Biochemist: The target is a CVNH domain protein from Chamaesiphon: MKFNWLVIGILTIALGTVDRPSLAIDNDLNGDGFRLPSGNIACYLSNNKDLRCDIRSGLNPKPKSPCELDWTGISLDRHKPAQPSCAGDTIFGSYPVLNYGSTWKRAGLKCTARTTGLTCINPRQHGFFLNRTRWQVF

The starting binder is a nanobody, numbered sequentially along its chain: QVQLVESGGGLVQPRGSLRLSCAASGFTVSEYFMSWYRQAPGKEREMVSTISFGDDFTNYSDSVKGRFTISRDNAKNTVYLHMNSLKPEDTAVYYCNANNDDDFPWGQGTQVTVSS

Here is the predicted structure of the unmutated complex.
């Protein structure tokens, strides 16, 4: 007469639902572009190496360097430090949404969307942070 | 006036440990991504580790992953680098900075020397 609490209590297979931040871990976007939920920030990877992220509200504060075009956002390649983008065009378009808490990964680059902003890093661990009111490269 | 003062370096044996400190004044470290960099003689300055504002992101170069830990004490306005399992290749001057298009003056750094 011994029972198997195991038969029932072990549906710890339901453990698959336990403390699952799977929204953040498993939600990889792998295409060439993405946008954040508000649509203020979008990013596009060209030539499998050059990530450009544009921000509709503009870089605030403005970079001190001159720009004859517009400060559209921040760019990051696989090897060099990130830098502000001075461009006359935009990369905005129809891209899948990168939900908050989720990551985009491609070509060794990784971007994570949070309600506080977007953070991206390259294989050399250089990167940037970007939101409506601030930006930083690192 | 923004200042960053690094300390805690020294001469240490291989596999030893050090804790570096980065005391900031003129700004609040908890409002910025703060990074440690290092520069060995004859080499370019390289990224070591970064911590985000809000402490929800930390990052480490491949050469230090698993050995170094970045942290921040907001009450002291100070960033730390805990360095374990030190190797001769870790010998360098270490700097902290927010490193941005804005001017954050570099401090003098703190020398770490790992000898045999």
């Amino acid at each position: 007469m011994k029972f198997n609490w195991l038969v029932i209590g072990i549906l710890t297979i339901a453990l698959g639902t336990v403390d699952r931040p799977s929204l953040a871990i498993d939600n990889d976007l792998n295409g060439d572009g993405f946008r954040l939920p508000s649509g203020n920030i979008a990013c596009y990877l060209s030539n499998n190496k050059d990530l450009r992220c544009d921000i509709r509200s503009g870089l605030n504060p403005k970079p001190k360097s001159p720009c004859e075009l517009d400060w559209t956002g921040i760019s990051l390649d696989r090897h060099k430090p990130a830098q502000p983008s001075c461009a006359g065009d935009t990369i905005f378009g129809s891209y899948p949404v990168l939900n908050y808490g989720s990551t985009w990964k491609r070509a060794g680059l990784k971007c994570t969307a949070r309600t506080t902003g977007l953070t991206c890093i390259n294989p050399r661990q250089h990167g940037f942070f970007l939101n409506r009111t601030r930006w930083q490269v690192f | 006036q923004v200042q960053l003062v690094e300390s805690g370096g020294g001469l240490v044996q291989p596999r030893g440990s050090l804790r570096l400190s980065c005391a900031a004044s003129g700004f609040t470290v908890s409002e910025y991504f703060m990074s440690w960099y290092r520069q060995a003689p004859g080499k370019e300055r390289e990224m070591v580790s970064t911590i985000s504002f809000g402490d929800d992101f930390t990052n480490y170069s491949d050469s230090v992953k698993g050995r170094f830990t970045i942290s921040r004490d907001n009450a002291k306005n100070t960033v730390y680098l805990h360095m374990n399992s030190l190797k001769p290749e870790d010998t360098a001057v270490y700097y902290c900075n927010a490193n941005n298009d804005d001017d954050f003056p570099w401090g003098q750094g703190t020398q770490v020397t790992v000898s045999s």

Structural biologist: All structures and binding effects here are computed, and only experiments could confirm them.

Biochemist: What does N99V do in the binder's CDR3?

Structural biologist: It comes out far behind in the prediction. N99 only grazes the target's V137 and F138, yet with valine there is no reliable pose. Branching close to the backbone may disturb the loop's shape.

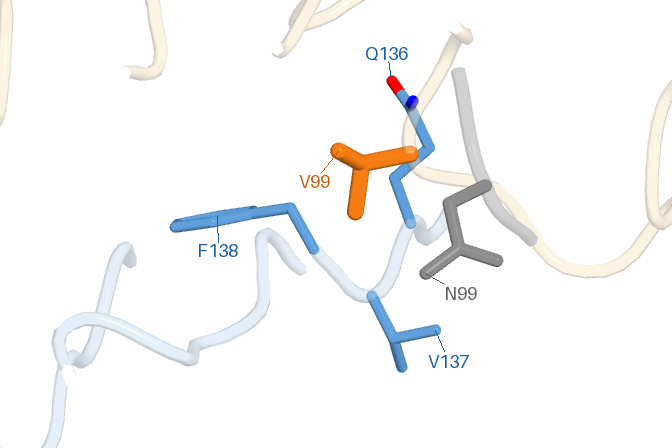
Binder substitution N99V overlaid on the earlier pose near target Q136, V137 and F138, with the old side chain gray, the new orange and target residues blue. Only one of the repeated predictions is pictured each time, with dashes for its possible hydrogen bonds; the discussion ignores those that don't recur across predictions.

Biochemist: How about Y32L in CDR1 with D101G in CDR3?

Structural biologist: The prediction is essentially level. Leucine rests against target Q136 as tyrosine does, so the ring seems dispensable. Position 101 only brushes the target either way, and binder N99 gains a backbone hydrogen bond with target V137. The starting design remains the running best.

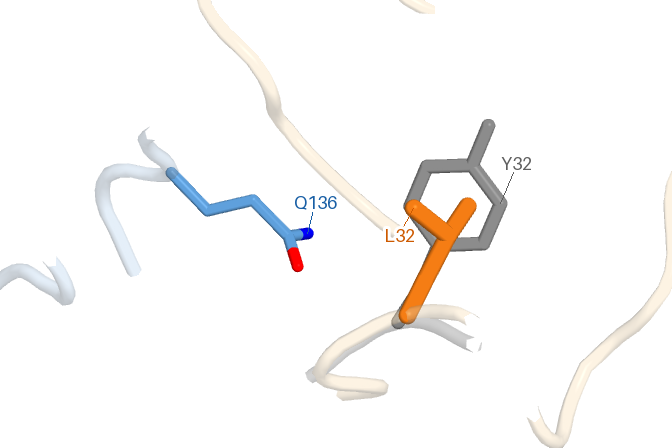
Binder substitution Y32L beside target Q136.

Biochemist: What happens with G54D in CDR2, plus N100Y and D101G?

Structural biologist: They are predicted to stabilize the complex, and become the running best. Y100 trades asparagine's hydrogen bonds to the backbone of target W135 and V137 for packing against target P61 and R134. G101 forms a backbone hydrogen bond with W135, and binder D102 engages target P63 and K64. Position 54 makes no lasting contact. Flexible glycine may help the loop settle, but no substitution can take the credit alone.

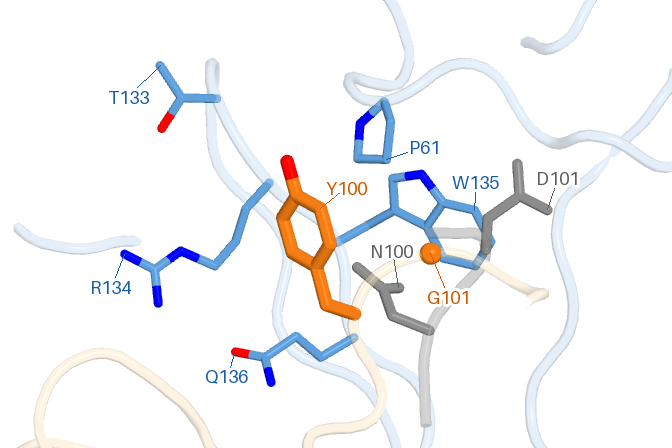
N100Y and D101G near target P61, R134 and W135, with the old binder overlaid on the new pose.

Biochemist: And Y32V and S35E in CDR1, with Y100W?

Structural biologist: That variant falls far behind in the prediction, with no dependable pose. Binder Y32 and Y100 normally pack against the target, while S35 skims target F138. A charge beside that hydrophobic ring could be costly, as could resizing either tyrosine.

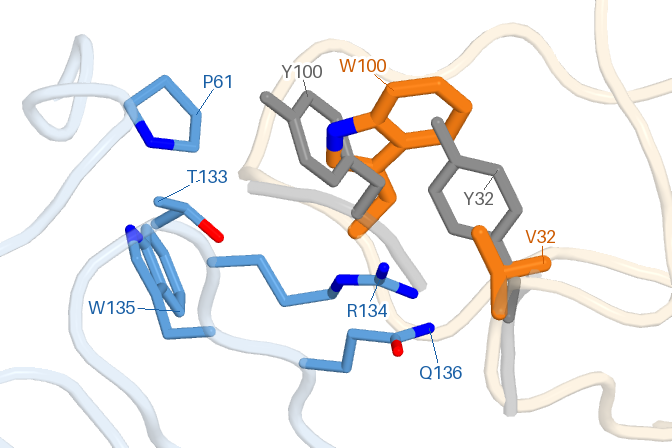
Y100W and Y32V overlaid on the earlier pose near target P61, R134 and Q136.

Biochemist: What about F33L in CDR1 with Y100K?

Structural biologist: The pair is predicted to destabilize the complex greatly, leaving its arrangement uncertain. Binder F33 lies against target T119, F129 and F138, a patch leucine may cover poorly. Lysine would also bring a positive charge near target R134. Either could be responsible.

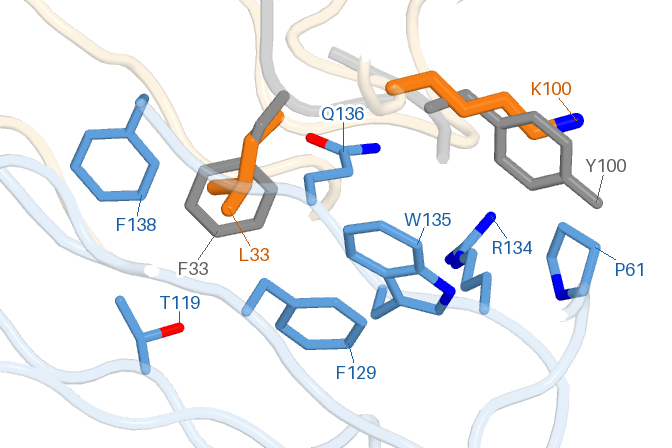
F33L and Y100K near target F129, R134 and F138.

Biochemist: How does N99P fare?

Structural biologist: It comes out well behind in the prediction. Proline keeps the packing on target V137 and forms a backbone hydrogen bond to Q136, but binder A98 and G101 lose theirs to Q136 and W135. Its rigid ring probably distorts the loop, and a new salt bridge from binder D103 to target K64 does not compensate.

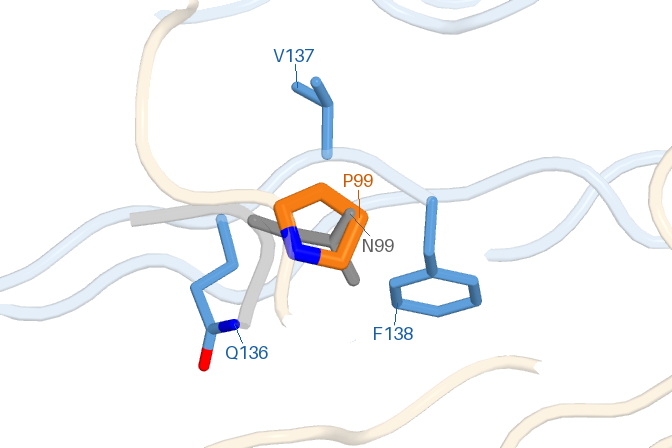
N99P beside target Q136, V137 and F138.

Biochemist: And N99M at the same position?

Structural biologist: Methionine comes out ahead in the prediction and joins the running best. Like asparagine, it packs against target V137, and its flexible, nonpolar chain plausibly suits that hydrophobic neighbor better. The gain comes even though binder D56 loses its salt bridge with target R114.

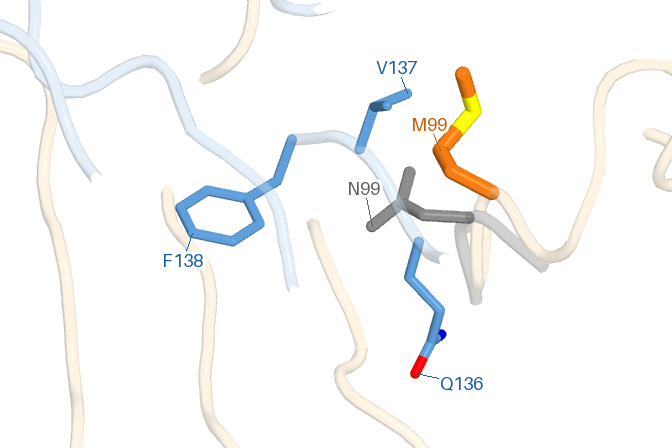
N99M beside target Q136, V137 and F138.

Biochemist: What follows from T50Y in CDR2 with G101F?

Structural biologist: A large predicted destabilization, and no convincing pose. Binder T50 sits against target F138, and G101 hydrogen bonds to target W135 through its backbone. Both are small residues at the interface, so either new ring might lack room.

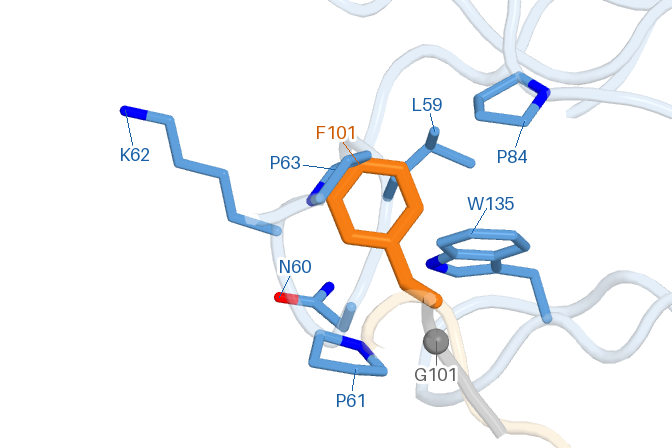
G101F overlaid on the earlier pose near target P61, P63 and W135.

Biochemist: What does M99L do?

Structural biologist: Leucine comes out behind in the prediction, so methionine stays. Both pack on target V137, but binder D102 loses a hydrogen bond to target S65. Taken with valine and proline, this suggests that hydrophobicity is insufficient here and that an unbranched, flexible chain fits best.

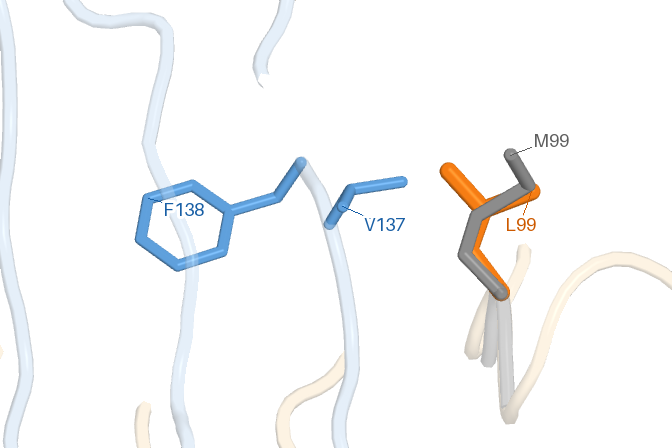
M99L beside target V137 and F138.

Biochemist: How about Y32P, F53W and A98I, one in each CDR?

Structural biologist: Together they are predicted to destabilize the complex strongly. P32 adds contact with target F129, and I98 keeps the backbone hydrogen bond to Q136. However, W53 loses phenylalanine's packing on target T116 and F129, and binder E31 loses its backbone hydrogen bond to target R134. Tryptophan may be too large, or proline may reshape CDR1.

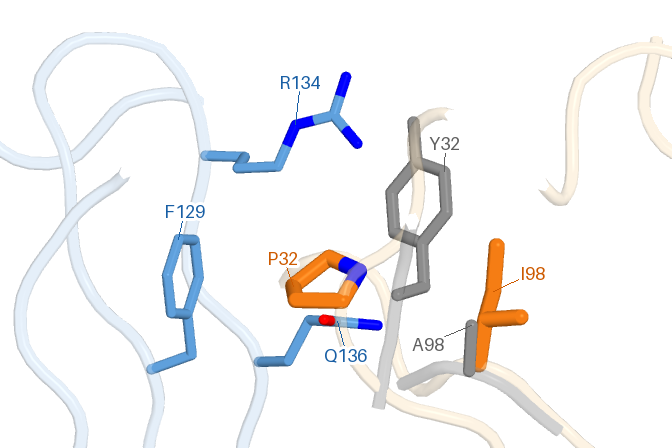
Y32P and A98I near target F129, R134 and Q136, with the old binder overlaid on the new pose.

Biochemist: And F33G with M99F and Y100F?

Structural biologist: This trial ends far behind in the prediction, without a trustworthy pose. Glycine removes the ring covering target T119, F129 and F138, which is a likely cost. The added bulk beside target V137 and the missing tyrosine hydroxyl cannot be judged separately.

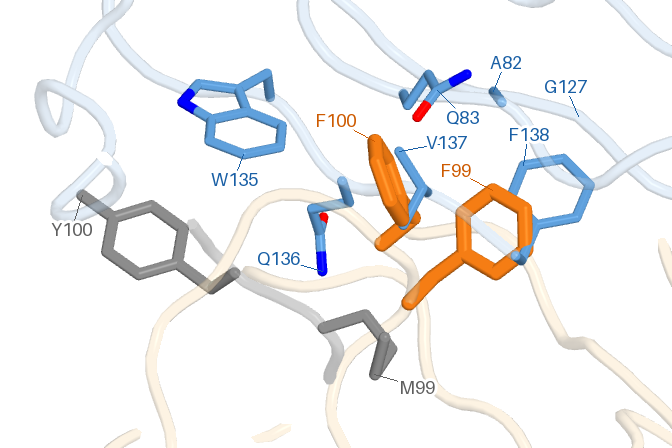
Y100F and M99F overlaid on the earlier pose near target W135, Q136, V137 and F138.

Biochemist: What about F33Y, F57V in CDR2 and D102P in CDR3?

Structural biologist: The predicted complex is greatly destabilized, and no clear pose emerges. Tyrosine adds a hydroxyl at a largely hydrophobic patch, valine shortens the side chain reaching target I121 and F138, and proline removes a carboxylate near target K64 and S65. Any of these might matter.

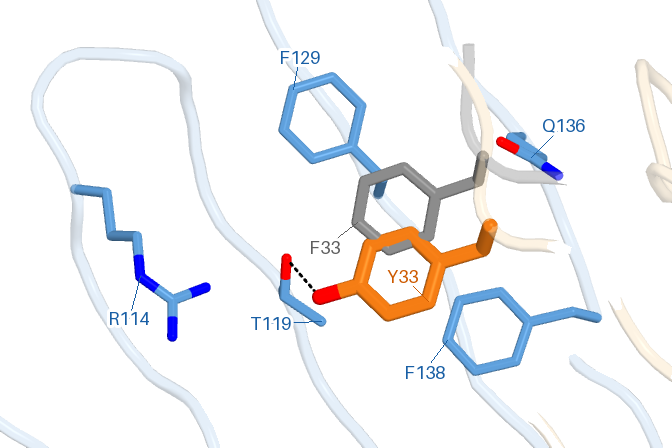
F33Y near target T119, F129 and F138.

Biochemist: How do D56N, F57M and D102E fare together?

Structural biologist: They come out far behind in the prediction. Position 56 has no stable contact before or after, and E102 keeps aspartate's hydrogen bonds, though not its packing on target W135. M57 leaves target I121 and F138 and merely grazes R114, while binder G101 loses its bond to W135. The lost aromatic packing is a plausible cause, but is not isolated.

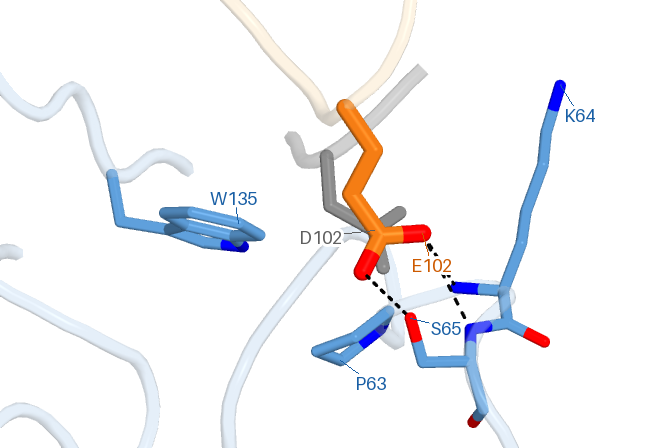
D102E beside target P63, K64, S65 and W135.

Biochemist: And D56Y with F57H?

Structural biologist: These are predicted to destabilize the complex severely, with no reliable pose. Binder D56 has no persistent contact to lose here, whereas F57 packs against target I121 and F138. The smaller, more polar histidine may suit them poorly, although the new tyrosine could also interfere.

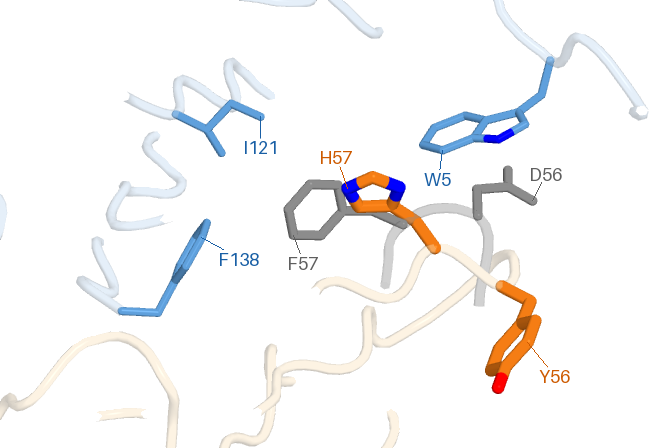
F57H and D56Y overlaid on the earlier pose near target I121 and F138.

Biochemist: What happens with D102S and D103L in CDR3?

Structural biologist: The variant drops far behind in the prediction. Binder D102 packs on target P63, K64 and W135 and hydrogen bonds to K64 and S65, while D103 rests against K64. Their replacements only skim K64, and binder G101 loses its bond to W135. Removing negative charge beside that lysine probably loosens the loop.

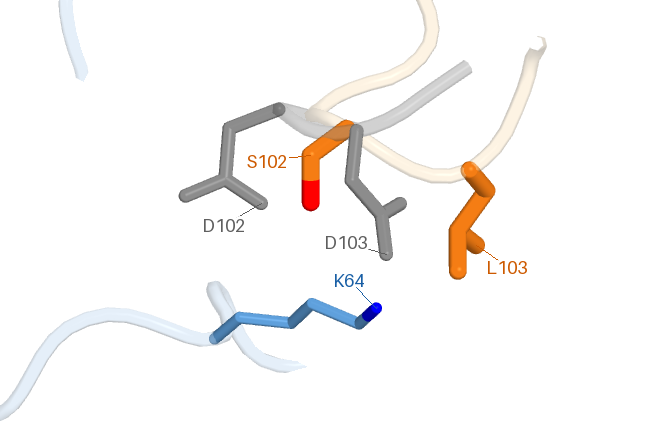
D102S and D103L near target K64, with the old binder overlaid on the new pose.

Biochemist: What about E31D in CDR1 with Y100N?

Structural biologist: The prediction shows a large destabilization. D31 keeps the backbone hydrogen bond to target R134. Asparagine, replacing the ring that packs on target P61 and R134, hardly reaches P61 and W135, and binder G101 and D102 lose hydrogen bonds. That points toward the tyrosine, without clearing E31D.

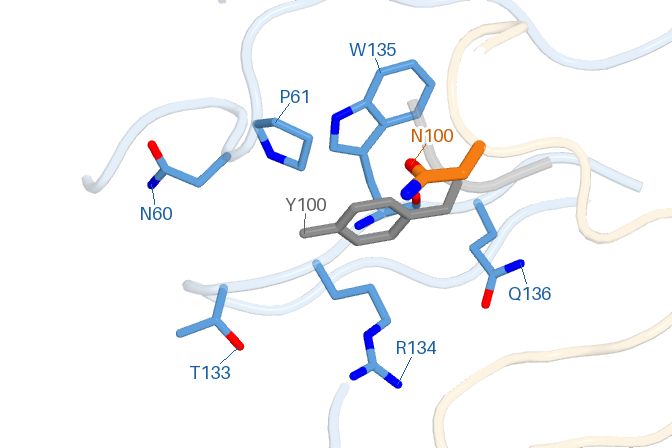
Y100N near target P61, R134 and W135.

Biochemist: How do V29F and Y32L do in CDR1?

Structural biologist: They come out ahead in the prediction and are carried into the running best. Position 29 makes no consistent target contact, and L32 keeps the packing on target Q136 but gives up R134. Binder D56 regains its salt bridge with target R114, while G101 loses its bond to W135. These contacts do not clearly explain the gain. F29 might support the loop internally, but it is never tried alone.

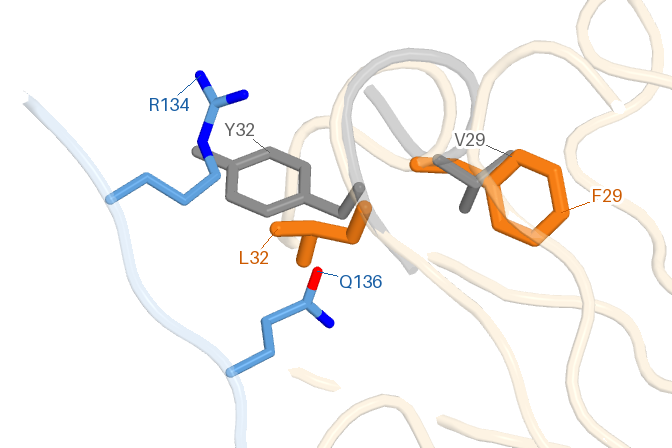
Y32L and V29F near target R134 and Q136.

Biochemist: And F57I by itself?

Structural biologist: It is predicted to destabilize the complex, so phenylalanine stays. Binder F57 spans target T119, I121 and F138, whereas isoleucine reaches only T119. Binder M47 also loses contact with F138, and new contacts elsewhere do not make up the difference. The broad ring apparently covers this patch better.

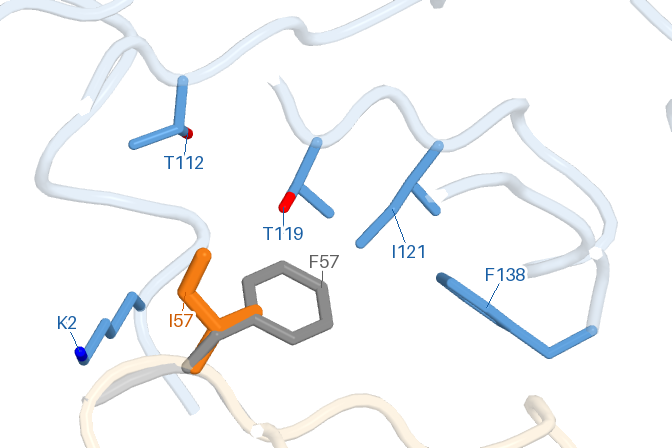
F57I near target T119, I121 and F138.

Biochemist: Which design is best overall?

Structural biologist: The one carrying V29F, Y32L, G54D, N99M, N100Y and D101G, which comes out far ahead of the start in the prediction: QVQLVESGGGLVQPRGSLRLSCAASGFTFSELFMSWYRQAPGKEREMVSTISFDDDFTNYSDSVKGRFTISRDNAKNTVYLHMNSLKPEDTAVYYCNAMYGDDFPWGQGTQVTVSS

Its interface is confidently modelled, though CDR3 sits differently than in earlier poses. Binder M99 packs on target W135 and Q136, while Y100 packs on P81, H126 and F138 and forms a backbone hydrogen bond with V137.

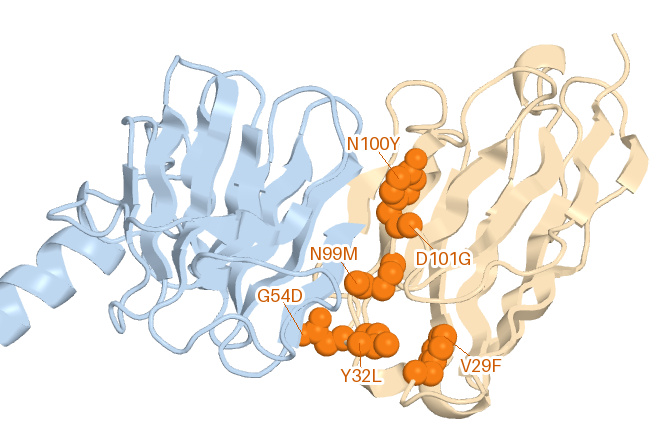
The final complex, with the target pale blue, the binder pale orange and side chains that differ from the start as orange spheres.

Biochemist: So what does this target want from a binder?

Structural biologist: The predictions favor covering the target's strand surface at T119, I121, F129 and F138 with phenylalanines at binder positions 33, 53 and 57, supported by M47 and a small T50. The evidence is most direct for F57. Binder E31, F33, A98 and Y100 make backbone hydrogen bonds along target R134 to V137, while binder D56 pairs with target R114 and N59 with Q125.

In CDR3, they favor flexible methionine at 99, tyrosine at 100, glycine at 101 and aspartates at 102 and 103, although only position 99 is varied alone. They argue against valine, proline or leucine at 99 and isoleucine at 57. More tentatively, they discourage replacing F33, adding bulk at 50, 53 or 101, and removing both CDR3 aspartates.